Scientist: How does an antibody grip a helical surface where exposed hydrophobic side chains lie among lysines, arginines and an aspartate? It has to cover the greasy patches without stranding those charges. Our target is a Paenibacillus protein containing an RNA polymerase sigma-70 region 2 domain.

The target sequence is: MDTDELIELVRLHGKSIYGFCYKLTGNKEDTDDLYQETFLKAVKLRPKMDASRNPKAFLISIAIRLHDRRAFGRSAVSGCV

The starting antibody Fv is: VH: QVQLVQSGGGVVQPRRSLRLSCAASGFTFSRYFMHWVRQAPGKGLEWVAVILVSGGNAYYADSVKGRFTVSRDNSKNTLYLQMNSLRAEDTSVYYCARDLFDVEDLEGPVFVLATWGQGTLVTVSS VL: QPVLTQPPSASGSPGQRVTISCSGSSSNIGFIDVNWYQQLPGTAPKLLIYSYNNRPSGVPDRFSGSKSGTSASLAISGLQSEDEAVYYCAALDIDKNLQFVFGGGTKLTVL

Computed backbone of the complex, before any changes:
Amino acid sequence: MDTDELIELVRLHGKSIYGFCYKLTGNKEDTDDLYQETFLKAVKLRPKMDASRNPKAFLISIAIRLHDRRAFGRSAVSGCV
Amino acid sequence: QVQLVQSGGGVVQPRRSLRLSCAASGFTFSRYFMHWVRQAPGKGLEWVAVILVSGGNAYYADSVKGRFTVSRDNSKNTLYLQMNSLRAEDTSVYYCARDLFDVEDLEGPVFVLATWGQGTLVTVSS
Amino acid sequence: QPVLTQPPSASGSPGQRVTISCSGSSSNIGFIDVNWYQQLPGTAPKLLIYSYNNRPSGVPDRFSGSKSGTSASLAISGLQSEDEAVYYCAALDIDKNLQFVFGGGTKLTVL
């Protein structure tokens, strides 16, 4: 993973996305985790994000889905190992 | 074939309650965000609520917050809307709708209402 | 008062190009993509455009979308009588809590 790429994405979008993650989670610890995971996924998906031409919308979609996964994981699906 | 079949509408008095149902088939219900949208007679569309896959994350329009509760039963492939403290202005055709992309597609856009139910009329008589 | 503002009506003659505008803010169109829905008389709405310019399968390529800043446009080229419908823009709004919002709708008349 390119560290310079991650740093640039955070510089461009970090404030906006952090604020949104906080609205989803309501506390700093969960926000920090969601924020970091969102940007790590975005770096891996950078070509698709660039093609979308709306990097903030792309990041918001990832954040919402990751946030929902965490709630799903906490509620453990019956039959999961 | 993706289908959403609605039931539970009718005429109800003000300050009473009603529960709407939306039965899903032709797709893996538990993987999709689900929405409610309403339309008052002769008026435009108004989004009402969304429930995410976990069932613990739901979001509401300000006009219904505190009175309506969206829920889902993934074992029955059914979406519900519990409507309490009904008012005349809640009279509408209520639609359920499915988001276009499932939750396994992290990069897919969200809040894209691709498949719609047939609608069910709720009339709150004055 | 709708968060997204559309003209209440639009019109065009068969074969012409018509555009329908949608005006929002930095908390919706200026931050998140816009979708468009078509509602024929007496029917449920139908997804027409998502992510401002993507057509789902089955939507003719004479329907197109664009956005700039806090505004979006739906364009219909080669206008046909069956295009007579109400058109809604919609977007996620993040100003308060997570809200999905529709514009007021634009009734398109084919002359």

Colleague: The structures and outcomes here are all predictions, untested by experiment. HC and LC mark the binder's heavy and light chains, and unmarked residues are the target's. Numbering is sequential along each chain, and the baseline is the best design so far.

Scientist: HC Y59, in CDR-H2, grazes L24 and H67. Should HC Y59Q bind worse than the start?

Colleague: Yes, it is predicted to. No reliable pose emerges, so contacts cannot explain why.

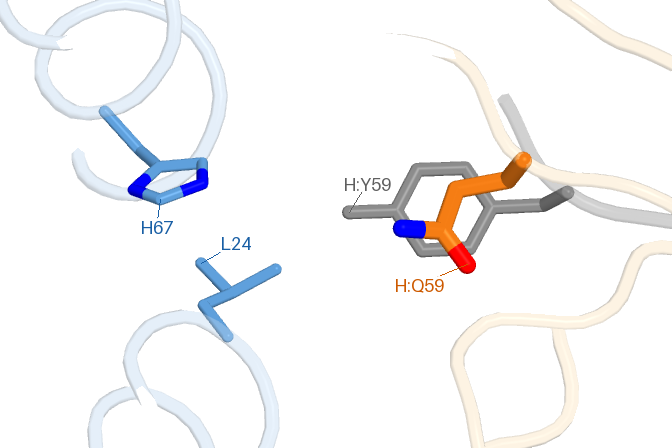
HC Y59Q beside L24 and H67, with the old side chain gray, the new one orange and target residues blue. Throughout, dashed lines are the polar contacts of just the one model drawn; the text follows the consensus of the predictions, so the two can differ.

Scientist: HC E104, in CDR-H3, only brushes R69. Does HC E104D strengthen or weaken binding?

Colleague: It is predicted to strengthen it, and joins the baseline. Aspartate forms a salt bridge with R69, perhaps because the shorter chain places the charge better.

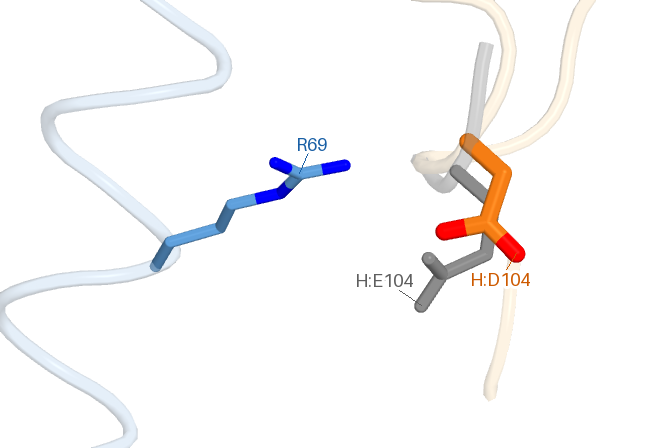
HC E104D beside R69.

Scientist: HC L52, in CDR-H2, rests against D68. What is the net effect of HC L52N?

Colleague: A large predicted loss, with no dependable pose. Leucine's nonpolar bulk may help seat this loop.

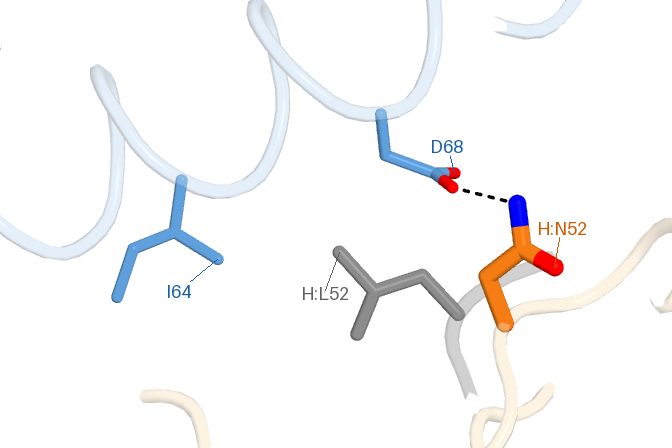
HC L52N with I64 and D68.

Scientist: LC F31, in CDR-L1, lies against S16, K56 and I60. How does LC F31Y compare?

Colleague: It probably matches the baseline, so phenylalanine stays. Tyrosine meets the same residues, suggesting its hydroxyl adds little.

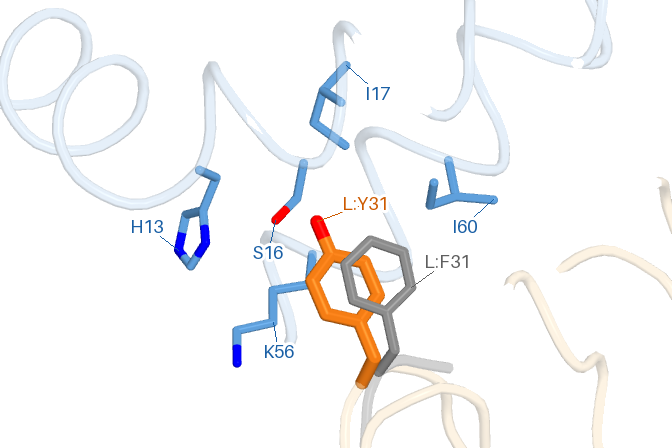
LC F31Y with S16, K56 and I60.

Scientist: HC V103, in CDR-H3, skims R65 and R69. Does HC V103E bind better or worse?

Colleague: Better, by prediction, and it is carried forward. Glutamate makes a salt bridge and a backbone hydrogen bond with R69, while HC D104 loses its bridge. HC L106 and HC G108 gain backbone bonds to R65 and S61, so the loop may sit better overall.

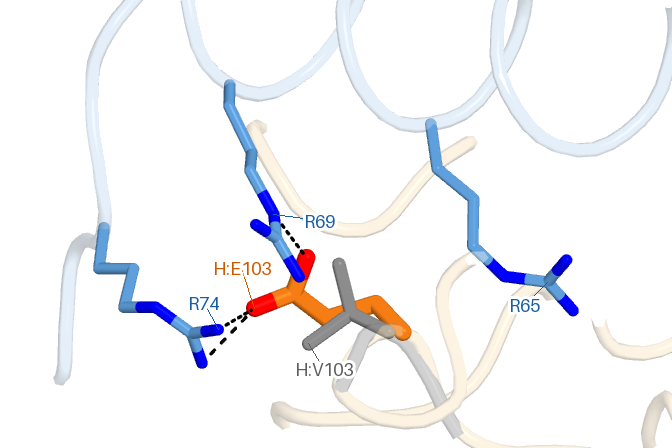
HC V103E with R65, R69 and R74.

Scientist: HC G56 in CDR-H2 has no consistent contact, and HC P109 in CDR-H3 grazes S61 and R65. Should HC G56Y+P109N bind worse?

Colleague: No, predicted binding is about the same, and neither is kept. Tyrosine reaches S75 and asparagine remains peripheral, while HC L106 loses contacts, possibly offsetting any gain.

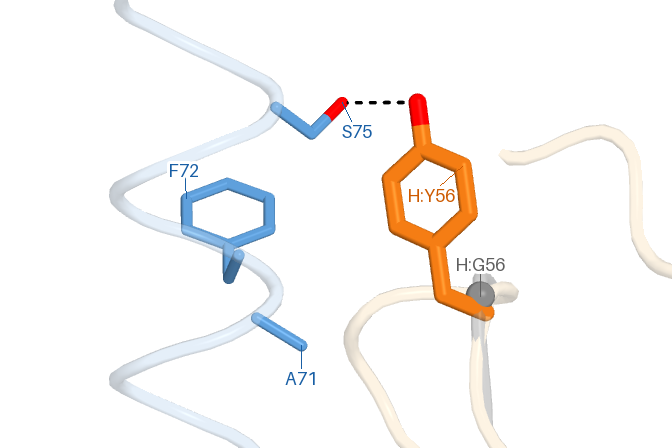
HC G56Y with A71, F72 and S75.

Scientist: HC N57, in CDR-H2, hydrogen-bonds to H67 and D68. Does HC N57Y strengthen or weaken binding?

Colleague: It is predicted to weaken it greatly. The ring lies against H67, D68 and A71 without those bonds, and packing seems a poor substitute.

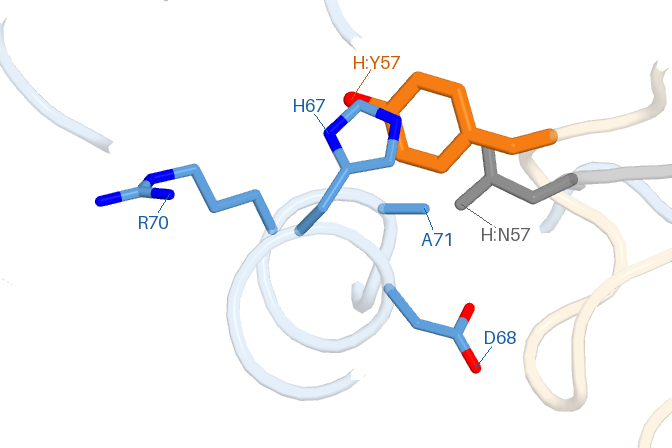
HC N57Y with H67, D68 and A71.

Scientist: HC D102, in CDR-H3, lightly touches R65. What is the net effect of HC D102E?

Colleague: A predicted loss. Glutamate gains a backbone bond to R65, but HC E103 loses its backbone bond to R69 and HC L106 its own to R65. The extra length may unsettle the loop.

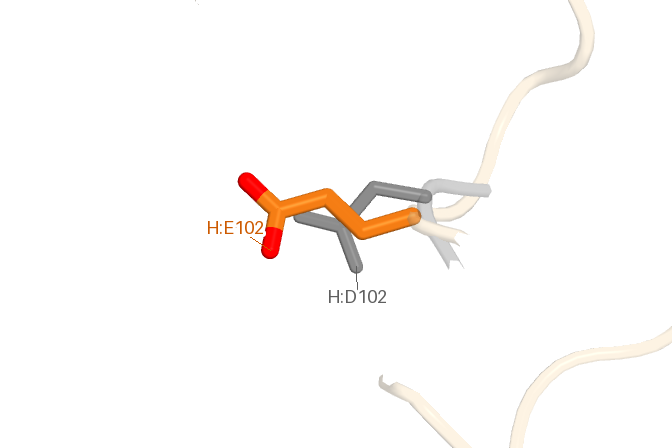
HC D102E, with no target residue near enough to draw.

Scientist: HC V110, in CDR-H3, sits against S61. How does HC V110R compare?

Colleague: It probably matches the baseline, which stays. Arginine also reaches I64, but the pose shifts, and gains at HC Y59 may balance losses along CDR-H3.

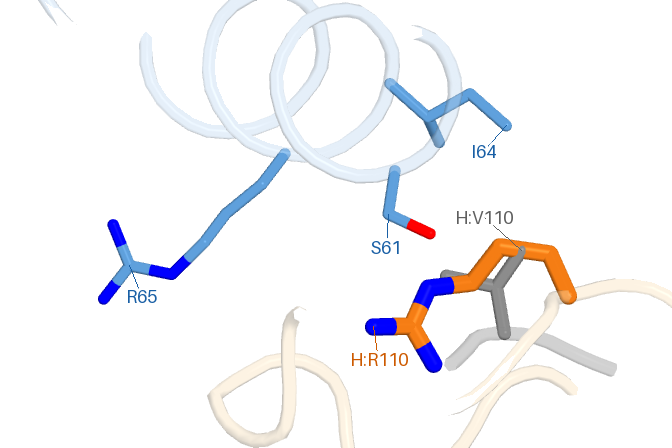
HC V110R with S61, I64 and R65.

Scientist: HC E103 holds R69 by a salt bridge and a backbone bond. Is HC E103F better or worse?

Colleague: Neither, by prediction, so glutamate stays. Phenylalanine keeps the backbone bond and leans on D68, R69 and F72. Packing can apparently replace charge here.

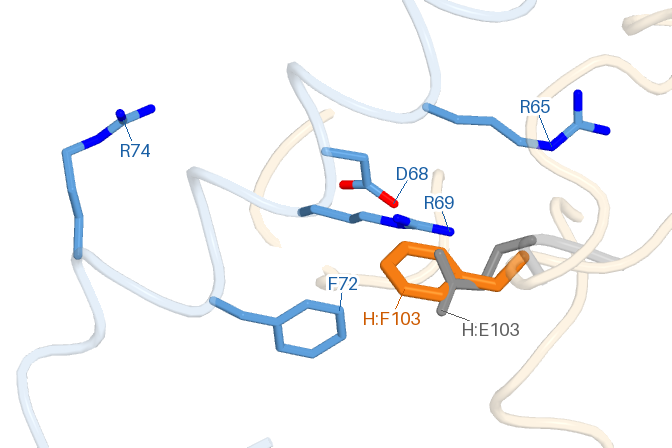
HC E103F with D68, R69 and F72.

Scientist: HC E107, in CDR-H3, touches L45 and F58 and forms a salt bridge with K48. Should HC E107Q bind worse?

Colleague: No, it is expected to bind about the same, and is not kept. In a shifted pose, glutamine meets M49 and F58 and hydrogen-bonds with D50 and R53, perhaps compensating for the lost bridge.

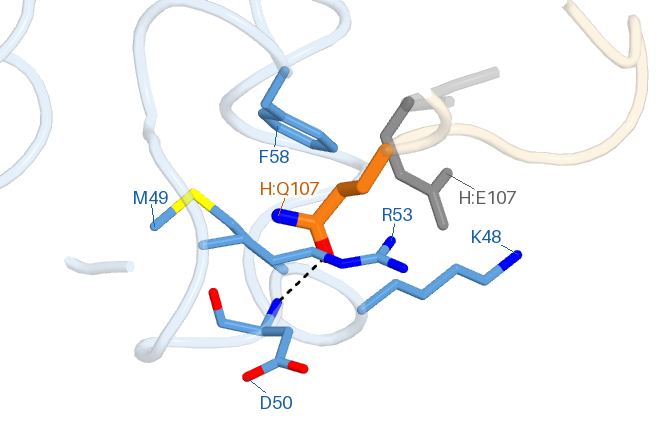
HC E107Q with K48, D50, R53 and F58, the old binder overlaid on the new pose.

Scientist: HC N57 bonds to H67 and D68, while HC P109 skims S61 and R65. Does HC N57H+P109N strengthen or weaken binding?

Colleague: It is predicted to weaken it sharply. Histidine touches H67 and A71 without either bond, and HC N109 stays marginal. Neither change is isolated, though the lost bonds echo HC N57Y.

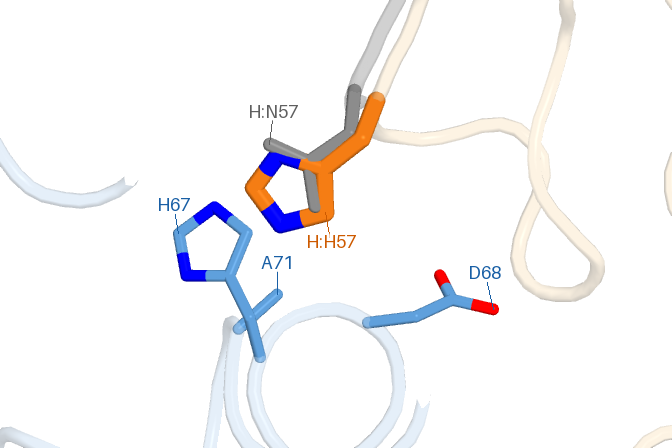
HC N57H with H67, D68 and A71.

Scientist: What is the net effect of HC P109W, replacing that proline beside S61 and R65?

Colleague: A predicted loss. Tryptophan merely brushes S52, while HC D105 and HC L106 lose backbone bonds to R65. Its bulk may distort the loop.

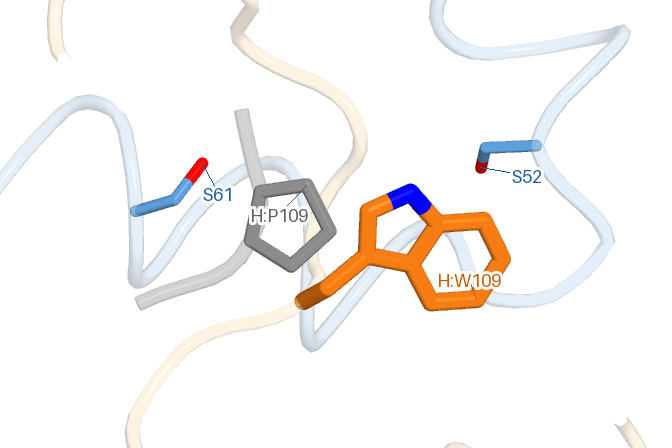
HC P109W with S52 and S61.

Scientist: In CDR-L3, LC D95 has a backbone bond to K23, and LC N97 has no lasting contact. How does LC D95S+N97V compare?

Colleague: It probably outperforms the baseline, and both changes are kept. Serine only grazes K23, while valine settles against it, plausibly along the lysine's hydrocarbon stem. Their contributions cannot be separated.

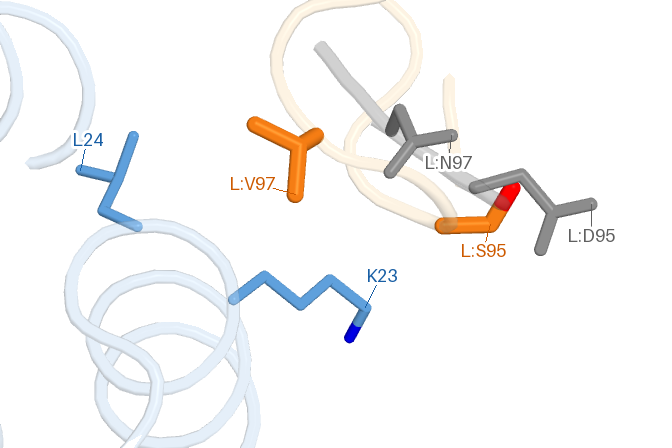
LC D95S+N97V with K23 and L24.

Scientist: HC F33, in CDR-H1, covers I64, and HC L52 rests on D68. Is HC F33K+L52N better or worse?

Colleague: Worse; predicted binding drops. Lysine forms a salt bridge with D68 and asparagine still touches it, but HC V53 and HC S54 lose their hydrogen bonds there. The bridge apparently cannot replace that network and the I64 packing.

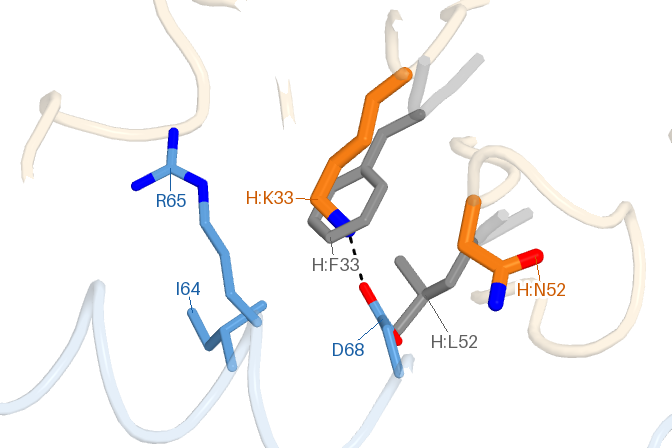
HC F33K+L52N with I64, R65 and D68.

Scientist: LC L92, in CDR-L3, just reaches I60 and I64. Should LC L92V bind worse?

Colleague: No, the prediction is about the same, and leucine stays. Valine makes no consistent contact, suggesting those light touches matter little.

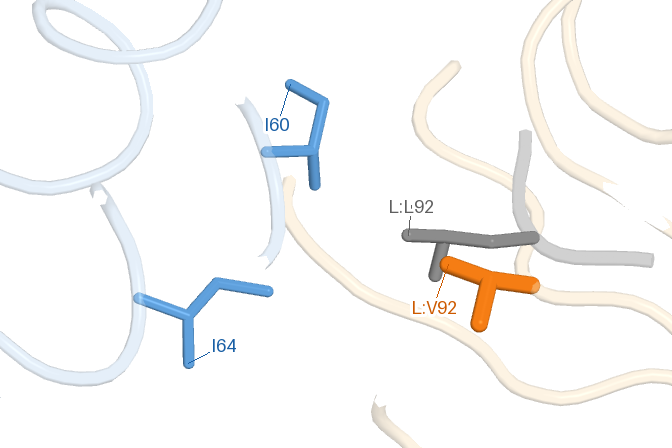
LC L92V with I60 and I64.

Scientist: HC L52 meets D68, and HC L106, in CDR-H3, lies against K41, R65 and R69. Does HC L52I+L106K strengthen or weaken binding?

Colleague: It is predicted to weaken it greatly. Isoleucine still meets D68, though HC V53 loses its bond there, and lysine only skims R65. Repulsion from the basic residues is plausible, but either change could be responsible.

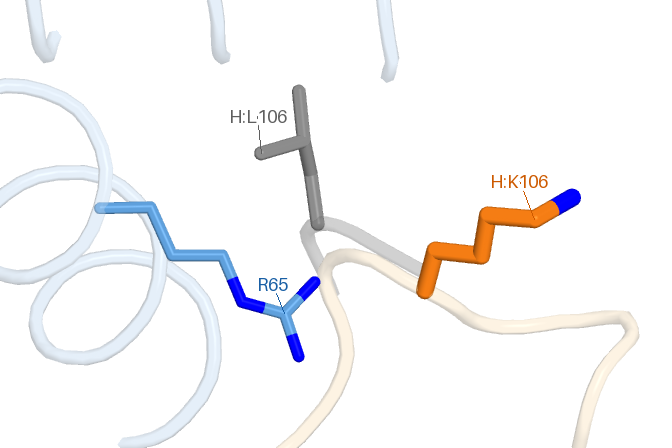
HC L106K beside R65, the old binder overlaid on the new pose.

Scientist: Which variant is best overall?

Colleague: The one carrying HC V103E+E104D and LC D95S+N97V. It is predicted to bind far better than the start, with a confidently modelled interface.

Its sequence is: VH: QVQLVQSGGGVVQPRRSLRLSCAASGFTFSRYFMHWVRQAPGKGLEWVAVILVSGGNAYYADSVKGRFTVSRDNSKNTLYLQMNSLRAEDTSVYYCARDLFDEDDLEGPVFVLATWGQGTLVTVSS VL: QPVLTQPPSASGSPGQRVTISCSGSSSNIGFIDVNWYQQLPGTAPKLLIYSYNNRPSGVPDRFSGSKSGTSASLAISGLQSEDEAVYYCAALDISKVLQFVFGGGTKLTVL

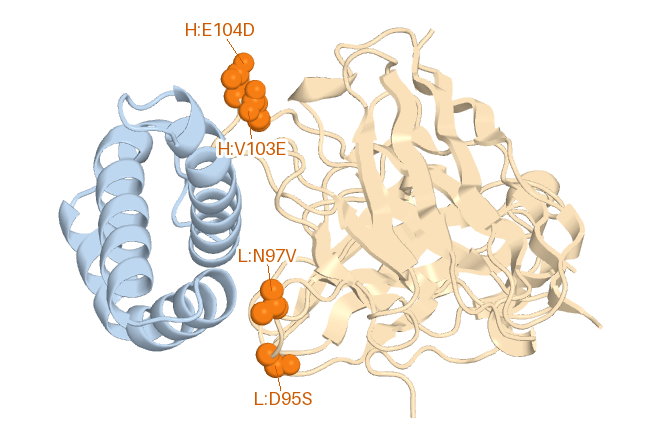
The final complex, with the target pale blue, the binder pale orange and changed side chains as orange spheres.

Scientist: So what does this target want from a binder?

Colleague: Around D68, the predictions favor hydrogen bonds from HC N57, HC S54 and the HC V53 backbone, with leucine at HC 52 alongside. At R65 and R69, they favor a CDR-H3 that binds largely through backbone bonds, with short aspartates at HC 102 and HC 104, glutamate or phenylalanine at HC 103, and leucine at HC 106. The face bearing F20, I60 and I64 suits the nonpolar cover of HC F33, LC I32, LC I94 and LC L98, plus an aromatic ring at LC 31. Near K23, LC S95 and LC V97 are favored as a pair.

The predictions argue against rings at HC 57, asparagine at HC 52, glutamine for HC Y59, a longer acid at HC 102, tryptophan at HC 109 and, less certainly, lysine at HC 106. A new contact seems worth little when it breaks the hydrogen bonds around D68.